Side-chain substitutions in a nanobody against a Nocardiopsaceae nucleic-acid-binding protein

The target is a Nocardiopsaceae nucleic-acid-binding protein implicated in transcription termination.

Target sequence: MSPRGRMGDNSAAPVRTCVGCKSKAAQSDLIRLALDGDAVVCDHARRLPGRGAYLHPDRRCWEAAQRRQVWPRVFRVKRALDISPAAEWFAAV

Starting nanobody, numbered sequentially along the chain: QLQLVESGGGLVQAGGSMRLSCAASRNVRLYLVGWHRQAPGKQRELVAKIIFTNTMYADSVKGRFTISRDNTKNTVYLQMNSLKVEDTAVYYCAAHDPGTKETYWGQGTQVTVSS

Modelled complex:
């Protein structure tokens, strides 16, 4: 009986594109950003519903995303967003 | 409260290698963990830091030092290769929580590189 211990082939963890540098990475290596009302927050527990955006935990990726003004586009909203919760987190990395 | 304990320091000849360990008292996955060093008469300086798999290095150690972590052991490592006399310092582990802005420091471990 062949062992079923080849669960390591599950290395196909979700792959996402960093919205800052546009490189692909495993989802587990990226910070998920999500909307909590009008605020863009770091959803470390991955519990917030809806569309997520993903960034490396790297200030340069945050800054690139900000320069491109990606947030209304990636979240597909027309309203103003409060980016300060996420900005504060990335300022500390 | 987070406690950090460094180990692995000692005496090594120039050109040699040494591995430092920083054992954390609890999970540090969401912390920015770094190695800093302080040579006699100098200010403490960042050597390397890691959060998730994202790493950054001081220019003076790029290509020679590698920071890594093992989350199952709550431990962060610094592999130091091609050591130079100027790498002699006390090496400190620090963990910074980007959310709370709190920083925790270990006690330091001496690294001495002899020529």

All structures and outcomes here are computed, with nothing measured in a lab.

1. Is N54L predicted to gain affinity over the reference, meaning the best design so far, here the starting nanobody? No, predicted affinity drops sharply. In the binder's CDR2 loop, N54 hydrogen-bonds to the backbone of target P57 and rests against P57 and D58. With leucine, the binder has no reliable placement on the target. Leucine is similar in size but has no polar group, so the missing hydrogen bond is a plausible cause.

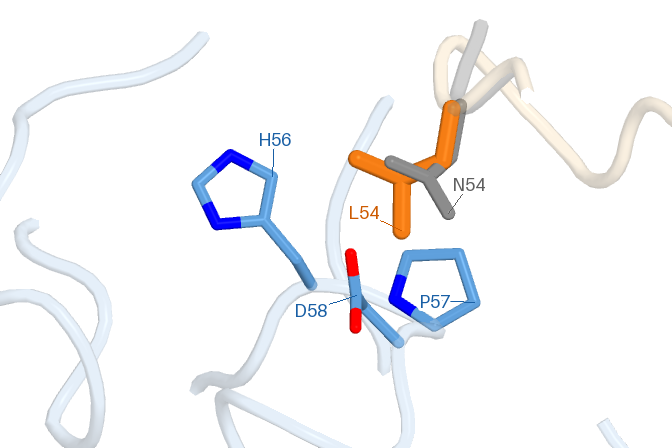
N54L is overlaid on the earlier design's pose, with the old side chain gray, the new one orange and target H56, P57 and D58 blue. Each close-up shows one of several predicted models, with close polar atoms joined by dashes; only those that persist from model to model count as bonds in the text.

2. Could you assess whether T53S makes a better or a worse binder? A better binder, by prediction. T53 in CDR2 leans against target D29, whereas S53 hydrogen-bonds to it. Both side chains carry a hydroxyl, and removing threonine's methyl group may let it turn toward the aspartate. T53S joins the reference.

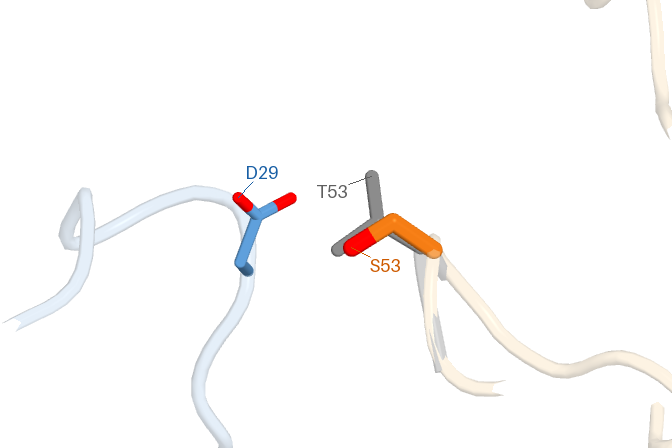
T53S is shown beside target D29.

3. Does N54Y leave the nanobody binding better or worse than the reference? Far worse, as modelled. N54 bonds to the backbone of target P57 and touches D58, while the tyrosine variant settles into no dependable pose. Tyrosine can form hydrogen bonds, but its hydroxyl sits at the end of a large ring, probably too far out to replace the short amide.

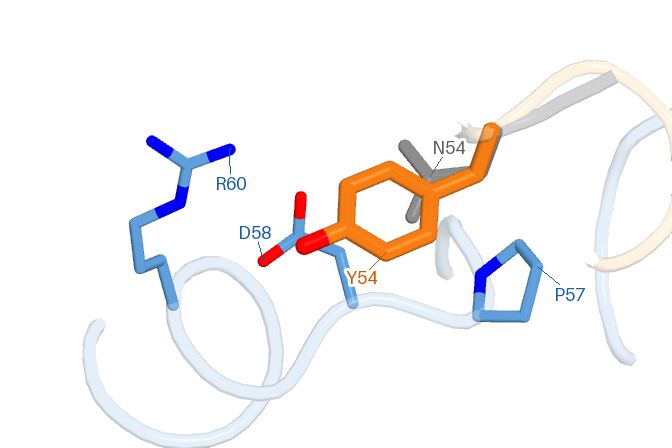
N54Y is overlaid on the earlier design's pose, near target P57, D58 and R60.

4. Is N54Q a gain-of-affinity substitution? No, it greatly reduces predicted affinity. Glutamine keeps the amide with which N54 can bond to the backbone of target P57, yet the variant's placement is uncertain. The side chain is only one methylene longer, which suggests that this site depends on reach as well as polarity.

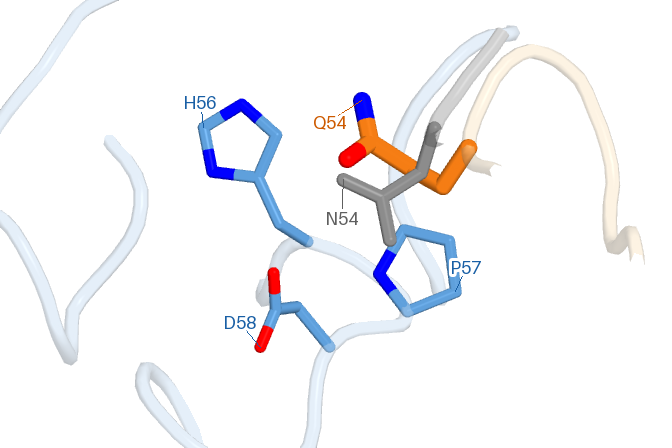
N54Q is shown with target H56, P57 and D58.

5. Would P98I turn this into a better or a worse binder? A much worse binder is predicted. P98 in CDR3 sits against target W89, A92 and V93, but isoleucine only grazes E88 and W89, and the pose shifts. Binder H36, L46 and K49 now meet target V93, while binder L30 leaves target H44 and binder F52 leaves target I31 and P57. Proline restricts the backbone and may hold the loop in a shape that lets the other loops engage.

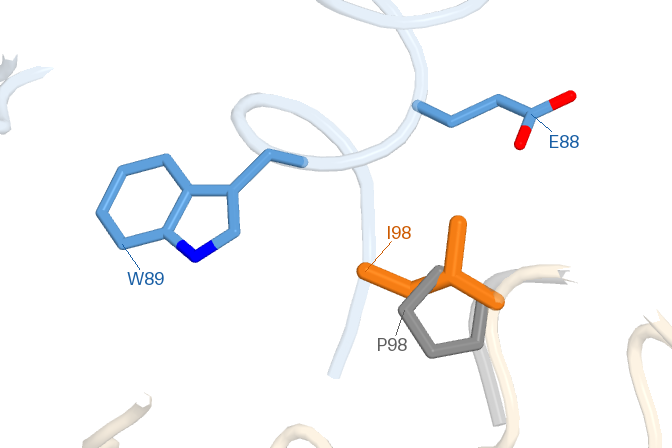
P98I is shown near target E88 and W89, with the old binder overlaid on the new pose.

6. Can you tell me whether I51T+G99E binds better or worse than the reference? Far worse, according to the prediction. I51 in CDR2 lies against target P57 and W89, and G99 in CDR3 just brushes W89. The variant has no trustworthy pose. Threonine offers those two rings less nonpolar surface, and glutamate adds bulk and charge where there was no side chain. Either substitution could be responsible.

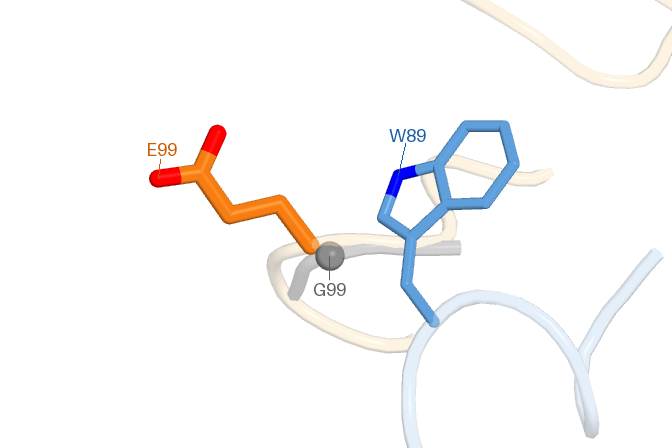
G99E is overlaid on the earlier design's pose, beside target W89.

7. Does G99L bring a gain in affinity? No, computed affinity falls steeply. Binder G99 makes only glancing contact with target W89, and with leucine there the complex cannot be placed with confidence. A nonpolar side chain often suits a nearby tryptophan, but this loop may lack the room, or may need backbone angles that glycine adopts most easily.

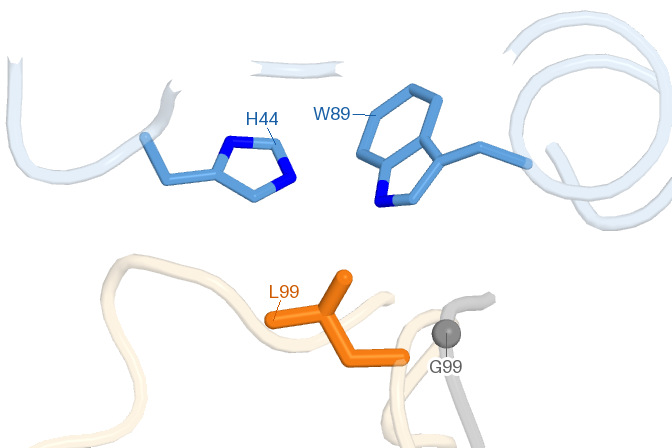
G99L is shown with target H44 and W89.

8. Could you judge whether R29P+S53H makes a better or a worse binder? A much worse one, as computed. In the reference, R29 in CDR1 hydrogen-bonds to the backbone of target S28, and binder S53 to target D29. The variant finds no convincing pose. Proline cannot donate arginine's hydrogen bond, and histidine may be too large for serine's place, but the two effects cannot be separated.

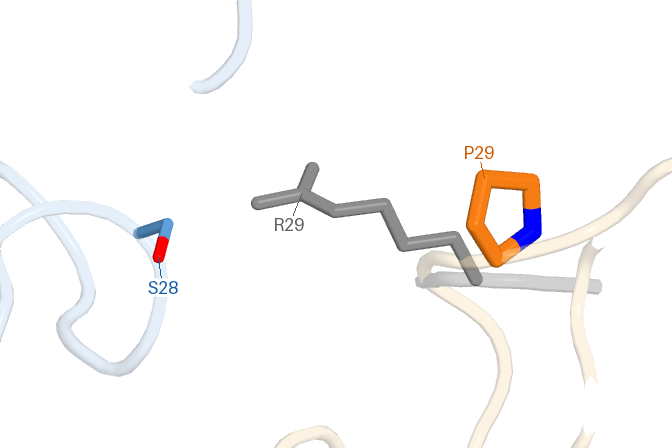
R29P is overlaid on the earlier design's pose, next to target S28.

9. Does R29N+P98L leave binding better or worse than in the reference? Worse, by prediction. Binder R29 reaches the backbone of target S28, and binder P98 covers target W89, A92 and V93. Neither replacement keeps a consistent contact, and the nanobody adopts a different pose. Asparagine may be too short and leucine may reshape CDR3, though neither is tested alone.

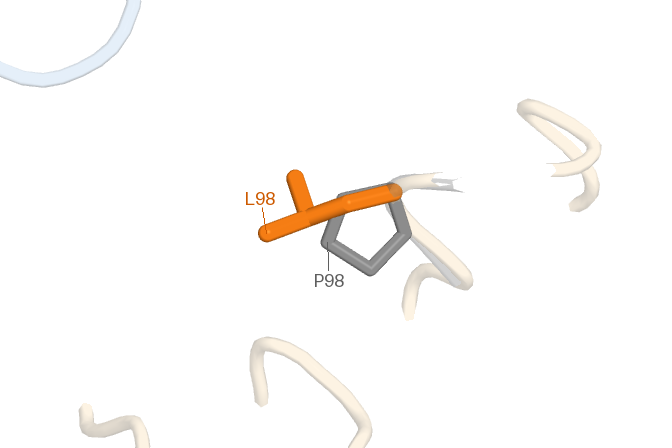
P98L is shown with the old binder overlaid on the new pose and no target residue near enough to draw.

10. Is R29Y an affinity-raising substitution? No, modelled affinity is much lower. Binder R29 hydrogen-bonds to the backbone of target S28, whereas the tyrosine variant has no well-defined position on the target. A stiff aromatic ring probably cannot reproduce the way a long, flexible arginine brings its donor groups to a backbone carbonyl.

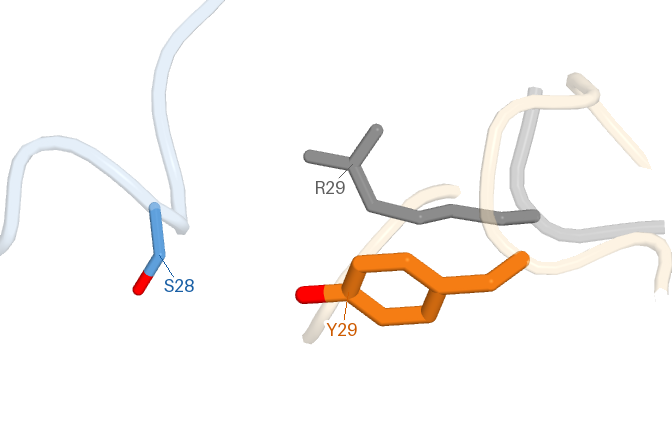
R29Y is shown beside target S28.

11. Would you expect F52L to make a better or a worse binder? A far better binder, the prediction says. F52 in CDR2 contacts target D29, I31 and P57, while leucine contacts target D29, L30 and P57. Binder N54 also gains packing against target P57, although binder P98 loses its contact with target A92. The smaller side chain is still nonpolar and may let CDR2 seat more snugly. F52L is carried forward with T53S.

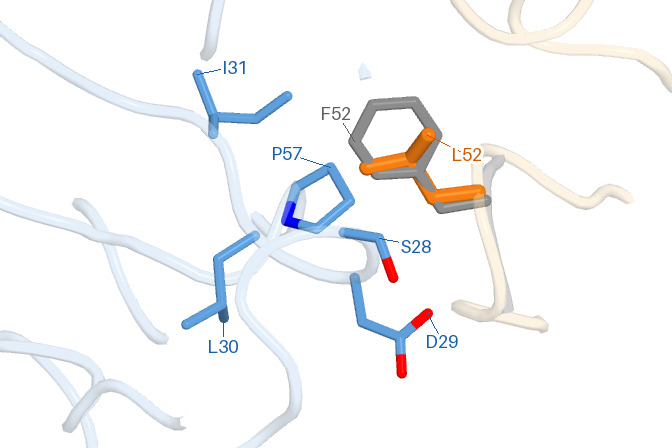
F52L is shown among target S28, D29, L30, I31 and P57.

12. Is binding better or worse than the reference with S53G+P98V? Far worse, as predicted. Glycine still hydrogen-bonds to target D29, now through backbone. Valine keeps proline's contacts with target W89 and V93 and adds A92, which binder K101 no longer touches. These modest changes do not explain so large a drop. Both substitutions give the backbone more freedom, so looser loops are one possibility.

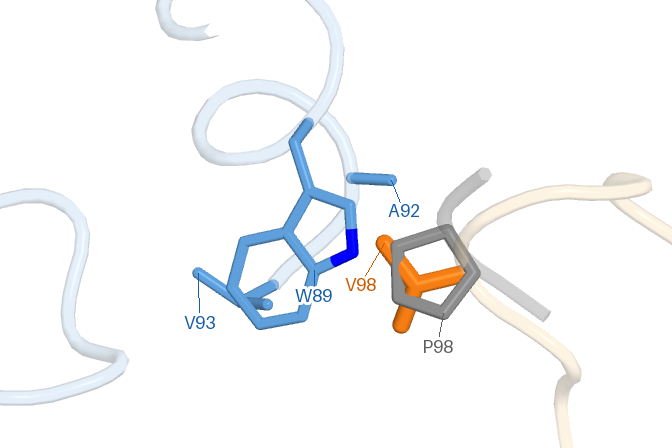
P98V is shown with target W89, A92 and V93.

13. Is H96L+T103S a gain-of-affinity pair? Yes, predicted affinity improves. In CDR3, position 96 rests on target A92 both before and after, while position 103 has no lasting target contact in either form. Leucine may suit alanine's methyl group better than polar histidine does, but an indirect contribution from T103S cannot be excluded. Both substitutions enter the reference.

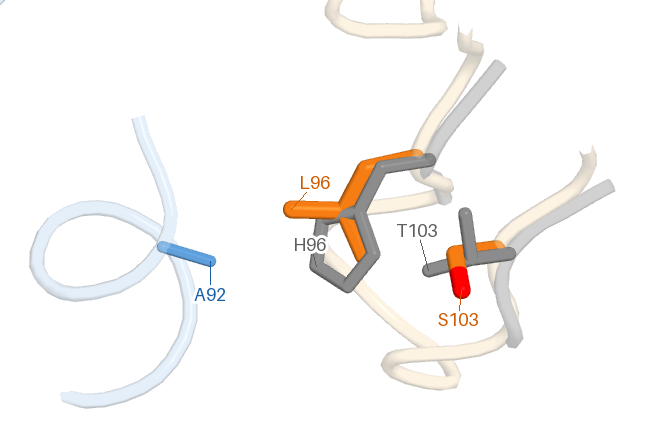
H96L+T103S is shown with target A92.

14. Could you assess whether L30T gives a better or a worse binder? A worse binder, as modelled. The binder's L30, in CDR1, lies against target H44, and threonine holds no regular contact. Binder L52 picks up target I31, but binder K101 loses a hydrogen bond to the backbone of target E88. Threonine is probably too short and polar to cover the histidine ring as leucine does.

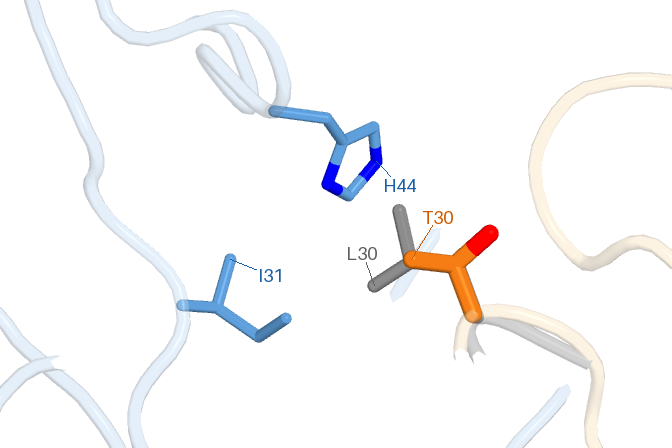
L30T is shown near target I31 and H44.

15. Can you say whether I51V+L52W binds better or worse than the reference? Predicted binding is far worse. Binder I51 touches target P57 and W89, and binder L52 touches target D29, L30 and P57. The variant yields no reliable pose. Crowding by tryptophan would fit the preference for leucine over phenylalanine in step 11, but shortening isoleucine to valine may also cost packing.

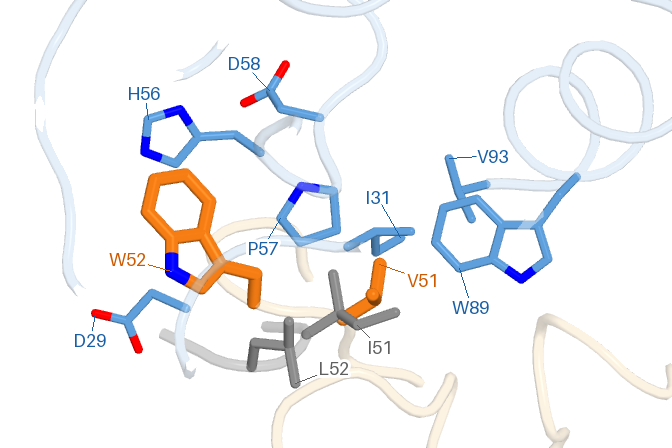
I51V+L52W is shown with target D29, I31, H56, P57, D58, W89 and V93.

16. Does R29Q+L30P gain affinity? No, it reduces expected affinity. The two CDR1 residues give up their contacts with the target's S28 backbone and H44, and form no persistent new ones. Binder N54 also loses a hydrogen bond to target D58. Glutamine's shorter reach, proline's effect on the loop, or both may loosen this part of the interface.

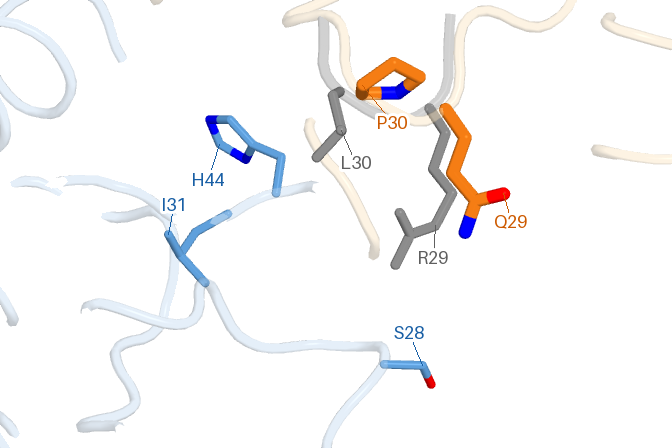
R29Q+L30P is shown near target S28, I31 and H44.

17. Does K101R leave the nanobody binding better or worse than the reference? Neither; predicted binding looks about equal. Like lysine, arginine at this CDR3 position hydrogen-bonds to the backbone of target E88 and lies against A92. It adds a salt bridge with E88, whose benefit may be offset by the cost of taking charged groups out of water. The reference keeps K101.

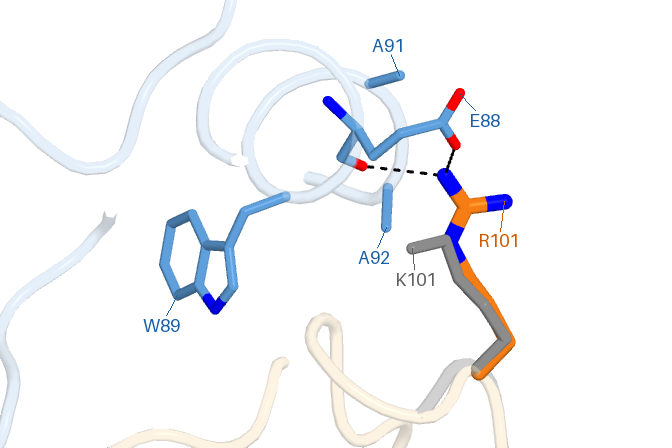
K101R is shown with target E88, W89, A91 and A92.

The best design overall carries F52L+T53S+H96L+T103S. It is predicted to bind far better than the starting nanobody, and its interface is modelled with confidence.

Final sequence: QLQLVESGGGLVQAGGSMRLSCAASRNVRLYLVGWHRQAPGKQRELVAKIILSNTMYADSVKGRFTISRDNTKNTVYLQMNSLKVEDTAVYYCAALDPGTKESYWGQGTQVTVSS

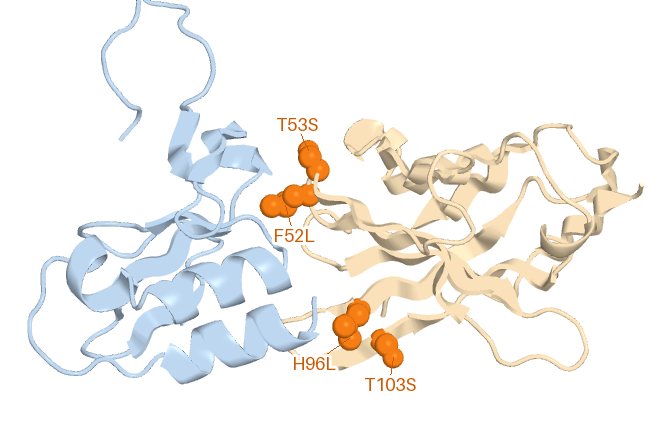
The final complex is shown with the target pale blue, the binder pale orange and the side chains that differ from the start as orange spheres.

What does this target want from a binder? The predictions favor a closely fitted CDR2 around target P57. Binder I51 spans target P57 and W89, and a medium-sized aliphatic residue at binder position 52 meets target D29, L30 and P57, with leucine much preferred to phenylalanine. Short polar side chains come next: binder S53 bonds to target D29, and binder N54 to target D58 and the P57 backbone. Leucine, tyrosine and even glutamine are poor replacements at position 54.

Along the target's stretch from E88 to V93, the predictions favor mostly nonpolar packing with hydrogen bonds to the backbone. Binder P98 covers target W89 and V93, binder L32 meets V93, and binder L96, favored together with S103, rests on target A92. Binder K49 and K101 bond to the backbones of target V93 and E88 respectively, and arginine serves about equally well at 101. In CDR1, the favored residues are a long hydrogen-bond donor, R29, for the backbone of target S28, and a nonpolar L30 for target H44.

The predictions argue against aromatic bulk at binder positions 29, 52 and 54, and against a shorter, polar residue at 30. They also favor leaving P98 and G99 in place, since every variant that replaces either fares worse, perhaps because these two set the shape of CDR3.